# Designing a minibinder for a DNA-deoxyinosine glycosylase

An isoleucine on a surface loop is the landmark of this site, with several side chains of the starting binder gathered around it. The target is a DNA-deoxyinosine glycosylase, or possibly one domain of it, from an unclassified Candidatus Omnitrophota organism. All structures and binding effects here are computed predictions, not experimental findings.

Target sequence: MKDTIVGFPPIVNNKSKVLVLGSMPGIRSLELNQYYGHSQNHFWKIISKITSSDVVNSYEARVKILQKNRIALWDVIHSCHRSKTSSDSMIRNAIMNDFEAFFKDYPNIKKVFCNGKTALMLFKNHFSHIKLPVEYLPSTSPAFAKPQDWKLKQWRVLLA

Starting binder, 70 residues: QEEEEEEEEIFFFFFNQLVMFEDLVEIGADLVDQGIMTKEQYKKLAERLDESIKKIQKEFEEFLEKLKKQ

A model of the two together, with the target as the first chain:
């Protein structure tokens, strides 16, 4: 018995200048069908602060902030299979998103930022042939043990 | 070919460990939202989970770098 997890389509438009990547949606994000949907994830608050936007709770308003600031959002993994038998939740048969086609369709994107080390390692391992600059950003996960002000300073490079 | 299959198995071994710990991070956050765990208890749990995640990420990175060197 297999369960297919499919990631979200990218948030992007023809004016997008930078791409932010996670590895794949978390449990709560999948339930809500929203990027970074868990209330404890810091992503949306960080985005509001670095863009000098009001903190908003509406997902549609959050997406508009990204688009206004020319920030595209996606994940590295397109889909994967996750076993549901017993306590076995092993991920297998991961299919990556087609980044070559994506960057061809959105040629104004000039830099990739990876939210967390796992996304960075996945992207570099599978897409090292892509010539765009790739940078690490400290994870917005609530588990990432660094002060919020420090994380905020690191994330400001997204708009530099 | 057989080496490539082993390398893929090791790759997914590390990836699955990271996913499992990230799932635990979310489960803990849900327990806070439900009032079962305090924010202070969750902070301690999250710090220990983060330590494990960073350790796995370091080992994973080392594995990937060895693959580059052949």
């Amino acid at each position: 018995m297999k369960d297919t997890i499919v990631g979200f389509p990218p948030i992007v438009n023809n004016k997008s200048k930078v791409l932010v990547l996670g590895s794949m949606p978390g449990i709560r994000s999948l339930e809500l069908n929203q990027y970074y949907g868990h209330s404890q994830n810091h992503f949306w608050k960080i985005i509001s602060k670095i863009t000098s936007s009001d903190v908003v709770n509406s997902y549609e308003a959050r997406v508009k902030i990204l688009q206004k600031n020319r920030i595209a959002l996606w994940d590295v993994i397109h889909s994967c299979h996750r076993s549901k038998t017993s306590s076995d939740s092993m991920i297998r048969n991961a299919i990556m998103n087609d980044f070559e086609a994506f960057f061809k369709d959105y040629p104004n994107i000039k830099k990739v930022f990876c939210n967390g080390k796992t996304a960075l390692m996945l992207f570099k391992n599978h897409f090292s042939h892509i010539k765009l600059p790739v940078e690490y950003l400290p994870s917005t996960s609530p588990a990432f043990a660094k002060p919020q002000d420090w994380k905020l300073k690191q994330w400001r490079v997204l708009l530099a | 070919q057989e080496e490539e299959e082993e390398e893929e198995e090791i790759f997914f071994f590390f990836f699955n460990q990271l996913v499992m710990f990230e799932d635990l991070v979310e489960i803990g956050a849900d327990l806070v939202d439900q009032g079962i765990m305090t924010k202070e208890q969750y902070k301690k749990l999250a710090e220990r989970l983060d330590e494990s995640i960073k350790k796995i990420q370091k080992e994973f990175e080392e594995f990937l770098e060895k693959l580059k060197k052949q």

The binder's first helix runs past that isoleucine, target I91, toward target H38. Its second helix meets target A143 and the helical stretch around target M121. The starting binder is the first lead. Below, mutated positions belong to the binder, and the residues they contact belong to the target.

## Round 1: L18F/E22K

In the first helix, L18 rests against target T118 and E22 grazes S141. Relative to the current lead, L18F/E22K is predicted to bind far worse and is dropped. No reliable pose emerges, so the larger ring and the reversed charge both remain suspects.

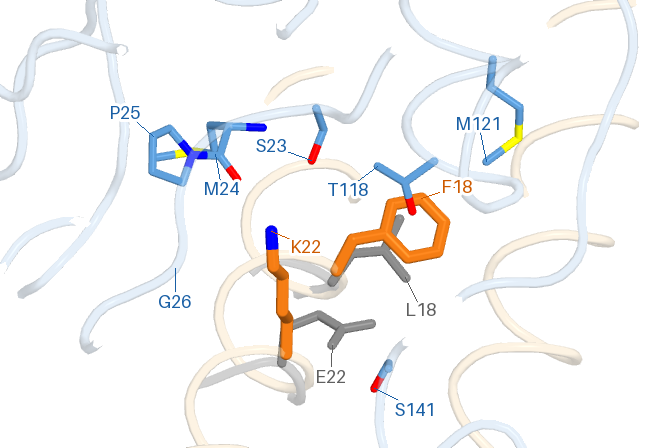
L18F/E22K overlaid on the earlier pose near target T118 and S141, with old side chains gray, new ones orange and target residues blue. Dashes in these pictures mark polar contacts in a single prediction; the description keeps to bonds found in a majority of the models.

## Round 2: F15Q/A29S

F15 sits among target M24, I77 and I91, while A29 meets H38 and Q40. With F15Q/A29S in place, the binder is predicted to fall far short of the lead and is set aside. Its placement is uncertain, but a polar amide plausibly suits that hydrophobic cluster poorly.

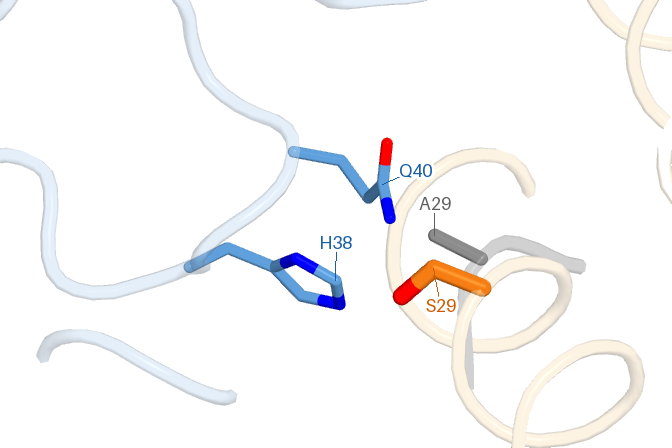
A29S overlaid on the earlier pose beside target H38 and Q40.

## Round 3: N16T/E26K

N16 lies against target M90 and I91, hydrogen-bonding to the I91 backbone. E26 touches G26 and H38 and bonds to the backbone of I27 and R28. In silico, N16T/E26K should lower affinity sharply, so the lead stands. The model finds no dependable pose. Lysine cannot accept backbone hydrogen bonds as glutamate does, which may contribute.

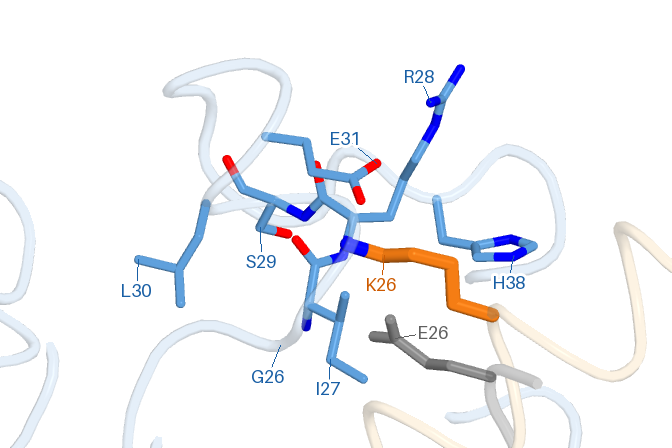
E26K overlaid on the earlier pose near target I27, R28 and H38.

## Round 4: E26Y/F60R

This pair replaces the backbone-binding E26 and, in the second helix, F60, which leans on target M121. E26Y/F60R yields a much looser predicted binder and is discarded. Y26 reaches H38 and P142 and hydrogen-bonds to N41, while R60 still meets M121. The pose shifts, however, and contacts with I27 and A143 disappear, suggesting that glutamate helps position the helix.

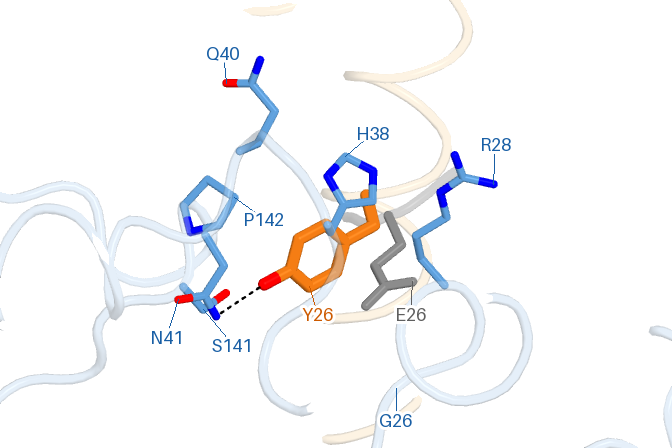
E26Y among target H38, N41 and P142.

## Round 5: E26K/E47T

E26 again gives up its hold on the target backbone, now alongside E47, which only brushes A145. Built from the current lead, E26K/E47T is modelled as by far the weaker binder and is not kept. No convincing pose forms. Since E47 contributes little contact, E26K is the likelier cause.

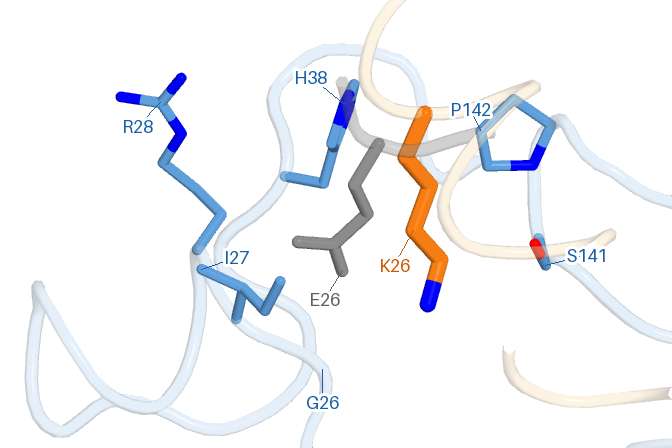
E26K near target I27, R28 and H38.

## Round 6: V19A/E47F

V19 presses on target I91, and E47 sits at the fringe by A145. The V19A/E47F variant's engagement is expected to fade, leaving the lead unchanged. A19 makes no lasting contact, F47 remains peripheral, and binder A46 leaves A143. Alanine is probably too short to cover the isoleucine.

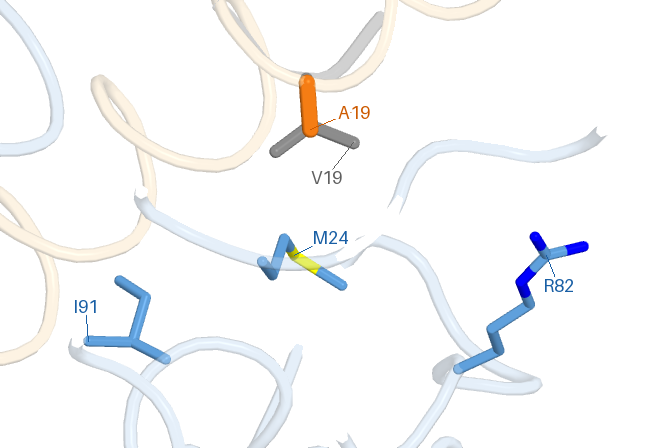
V19A near target M24, R82 and I91.

## Round 7: A29T/Q57L

A29 adjoins target H38 and Q40. In the second helix, Q57 lies along K117 and M121 and hydrogen-bonds to T118. Compared with the lead, A29T/Q57L is predicted to bind worse and is dropped. T29 gains a hydrogen bond to H38 as binder D30 loses its own. L57 keeps the packing but cannot bond to T118, a possible net cost.

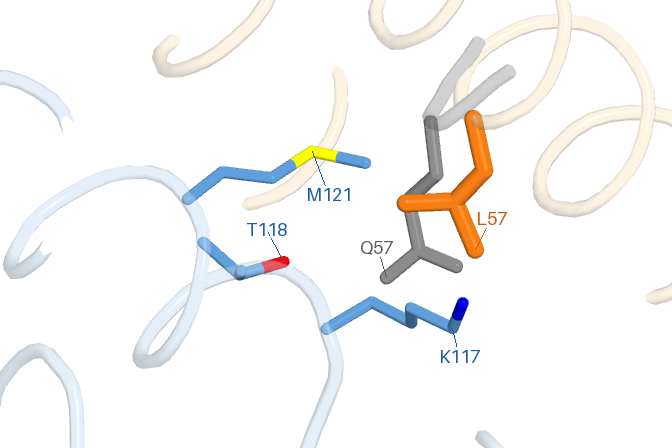
Q57L beside target K117, T118 and M121.

## Round 8: E26F/D50L

E26 bonds to the backbone of target I27 and R28. D50 bonds to that of A145 while touching A143 and F144. Carrying E26F/D50L, the binder is expected to underperform the lead badly and goes no further. Its pose is unresolved. Neither new side chain can hydrogen-bond, which may leave those backbone groups without partners.

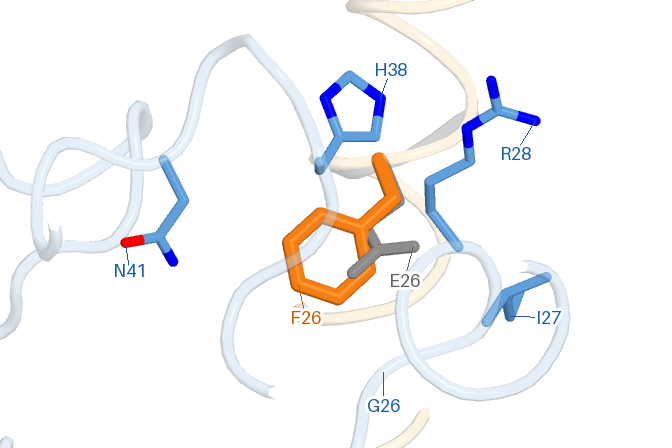
E26F overlaid on the earlier pose near target I27, R28 and H38.

## Round 9: V19I/A29Q

Both mutations add bulk, at V19 against target I91 and at A29 against H38 and Q40. In silico, V19I/A29Q should cut affinity steeply, and the lead stays. I19 adds M24 and Q29 adds P142, while binder A46 and D50 slip off A143. These contacts do not clearly explain so large a loss.

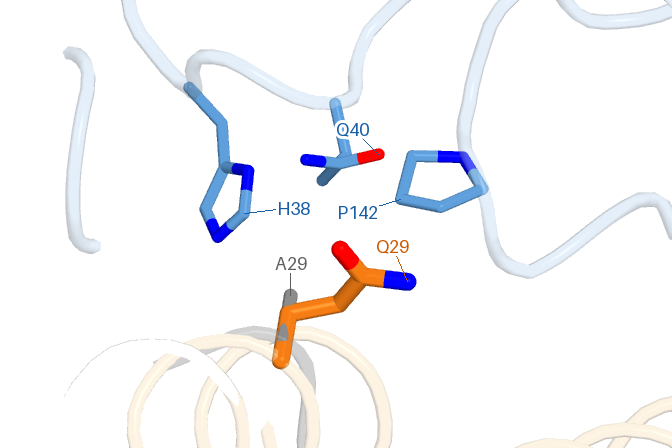
A29Q beside target H38, Q40 and P142.

## Round 10: F12G/L64Y

F12 touches target A94, and L64, late in the second helix, touches N125. F12G/L64Y yields a tighter predicted binder and becomes the current lead.

G12 forms a backbone-to-backbone hydrogen bond with I91, perhaps because removing the ring lets the helix approach the loop. Y64 spans M121, N125 and H126, hydrogen-bonding to the histidine. Binder F11 moves from H126 toward A94 and M96, and N16 trades its I91 hydrogen bond for one to R82. Either mutation could account for the gain.

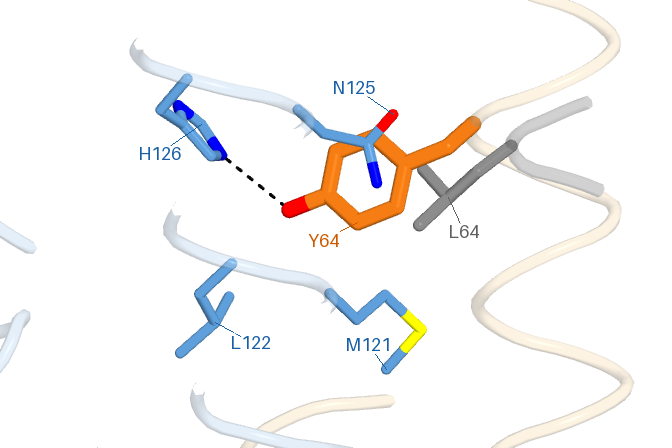
L64Y beside target M121, N125 and H126.

## Round 11: F15L/D50S

In the new lead, F15 contacts target M24, I77, I91 and L122, and D50 rests on A143. Built on this design, F15L/D50S is predicted to be the stronger binder and takes over as lead.

L15 keeps only I77 and I91, and S50 hydrogen-bonds to the A143 backbone. Binder E26 loses its bond to I27. A leaner hydrophobe or a short polar contact may fit better, though their effects cannot be separated.

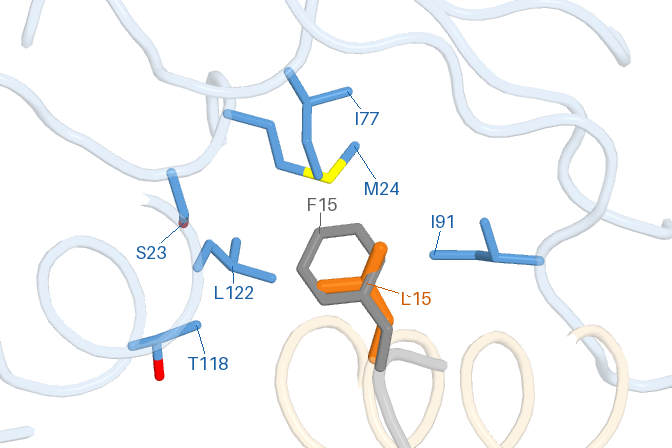
F15L among target M24, I77, I91 and L122.

## Round 12: N16S/V19F

N16 now lies along target S89, M90 and I91, bonding to the S89 backbone, while V19 meets M24 and I91. With N16S/V19F, predicted engagement holds about steady, so the lead is retained. S16 bonds to the I91 backbone and F19 extends to S23 and I77. Loss of binder G12's hydrogen bond may offset the added packing.

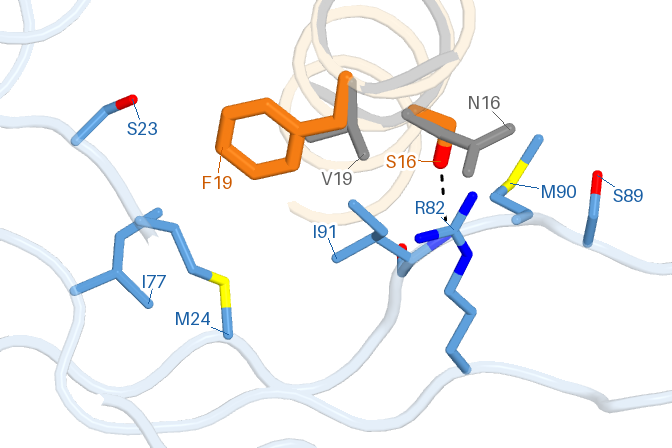
N16S/V19F near target M24, I77, S89, M90 and I91.

## Round 13: E9D/L15E

E9 touches target M90, and L15 nestles against I77 and I91. Relative to the current lead, E9D/L15E is expected to bind much worse and is dropped. No trustworthy pose results. Burying a carboxylate between isoleucines would be costly, echoing the polar substitution in round 2.

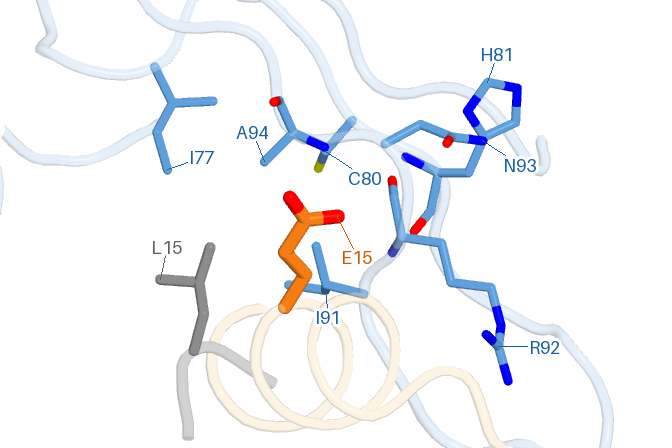
L15E overlaid on the earlier pose near target I77 and I91.

## Round 14: L15I/D30K

L15 covers target I77 and I91, and D30 hydrogen-bonds to H38. With L15I/D30K in place, the binder is predicted to trail the lead by a wide margin and is set aside. I15 leaves both isoleucines and merely skims T118 and L122, while K30 lands beside the positive R28. Binder G12 also loses its hydrogen bond. Altered branching and charge repulsion may both hurt.

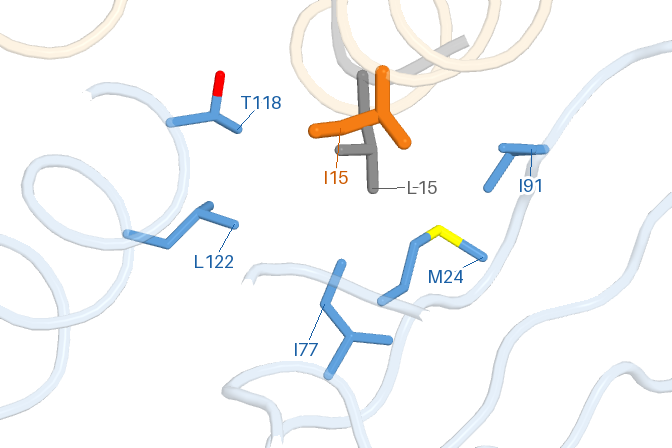
L15I near target I77, I91, T118 and L122.

## Round 15: L15Y/E61N

L15 sits on the target's isoleucine pair, while E61 forms a salt bridge with K117 and touches M121. In silico, L15Y/E61N should weaken affinity greatly, so it is not adopted. The model cannot place it reliably. Phenylalanine was accommodated at 15, so tyrosine's hydroxyl or the missing charge at 61 seems likelier to blame than the ring.

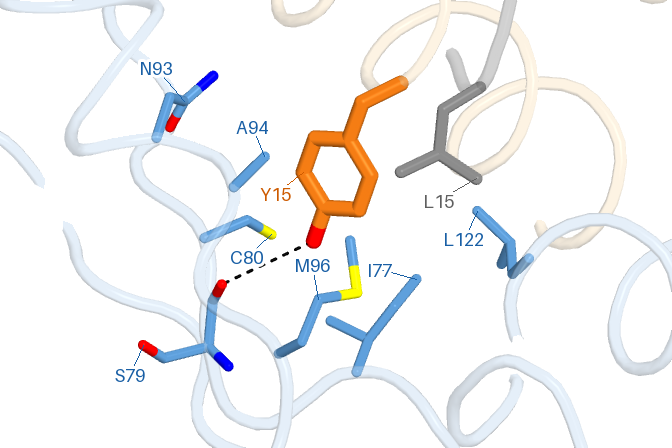
L15Y near target I77, A94, M96 and L122.

## Round 16: L18T/Y42I

L18 lies against target T118, and Y42, in the second helix, just reaches P142. L18T/Y42I yields a far looser predicted binder and is discarded. With no dependable pose, the cause is uncertain, but together with round 1 it suggests that leucine's shape matters at 18.

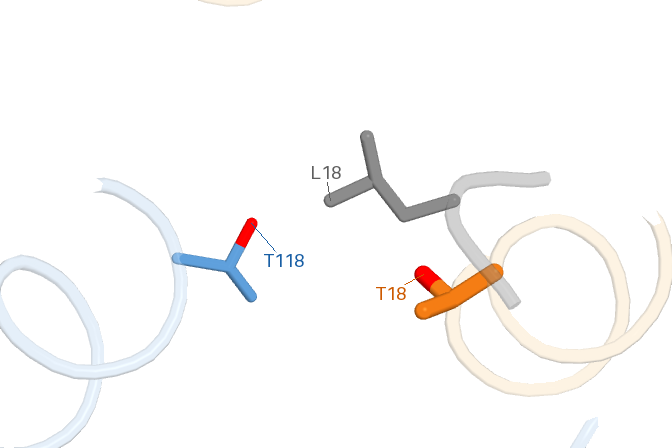
L18T overlaid on the earlier pose beside target T118.

## The resulting design

The best design is the round 11 lead, carrying F12G/F15L/D50S/L64Y. It is predicted to bind far better than the starting binder, with a confidently modelled interface.

Final sequence: QEEEEEEEEIFGFFLNQLVMFEDLVEIGADLVDQGIMTKEQYKKLAERLSESIKKIQKEFEEFYEKLKKQ

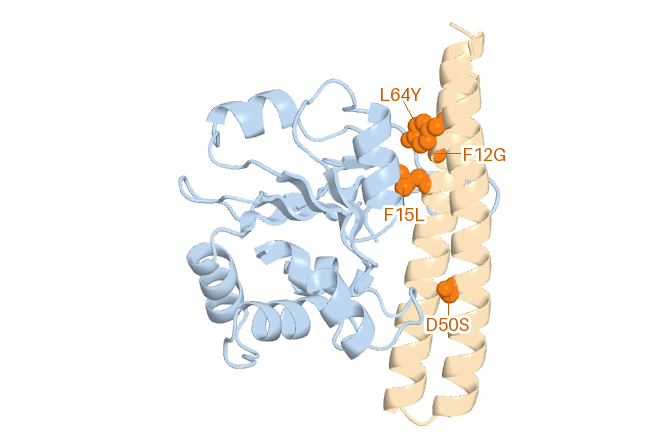
The final complex, with the target pale blue, the binder pale orange and the changed side chains as orange spheres.

## What this target wants

Because every mutation came paired, these preferences are inferences. At target I77 and I91, the predictions favor hydrophobic cover: leucine at binder 15 and valine or possibly phenylalanine at 19. They also favor glycine at 12 near the I91 backbone, a small polar residue at 16, and leucine at 18 against target T118.

Around target R28 and H38, they favor keeping binder E26, A29 and D30, along with the untested D23 salt bridge to target R82. On the second helix, they favor serine at 50 for the target's A143 backbone, glutamine at 57 for T118, phenylalanine at 60 for M121, glutamate at 61 for K117 and tyrosine at 64 for H126.

The predictions argue against polar, charged or beta-branched residues at binder 15, alanine at 19, lysine or aromatics at 26, enlarging 29, and positive charge near target R28. Extra contacts alone do not reliably improve predicted binding.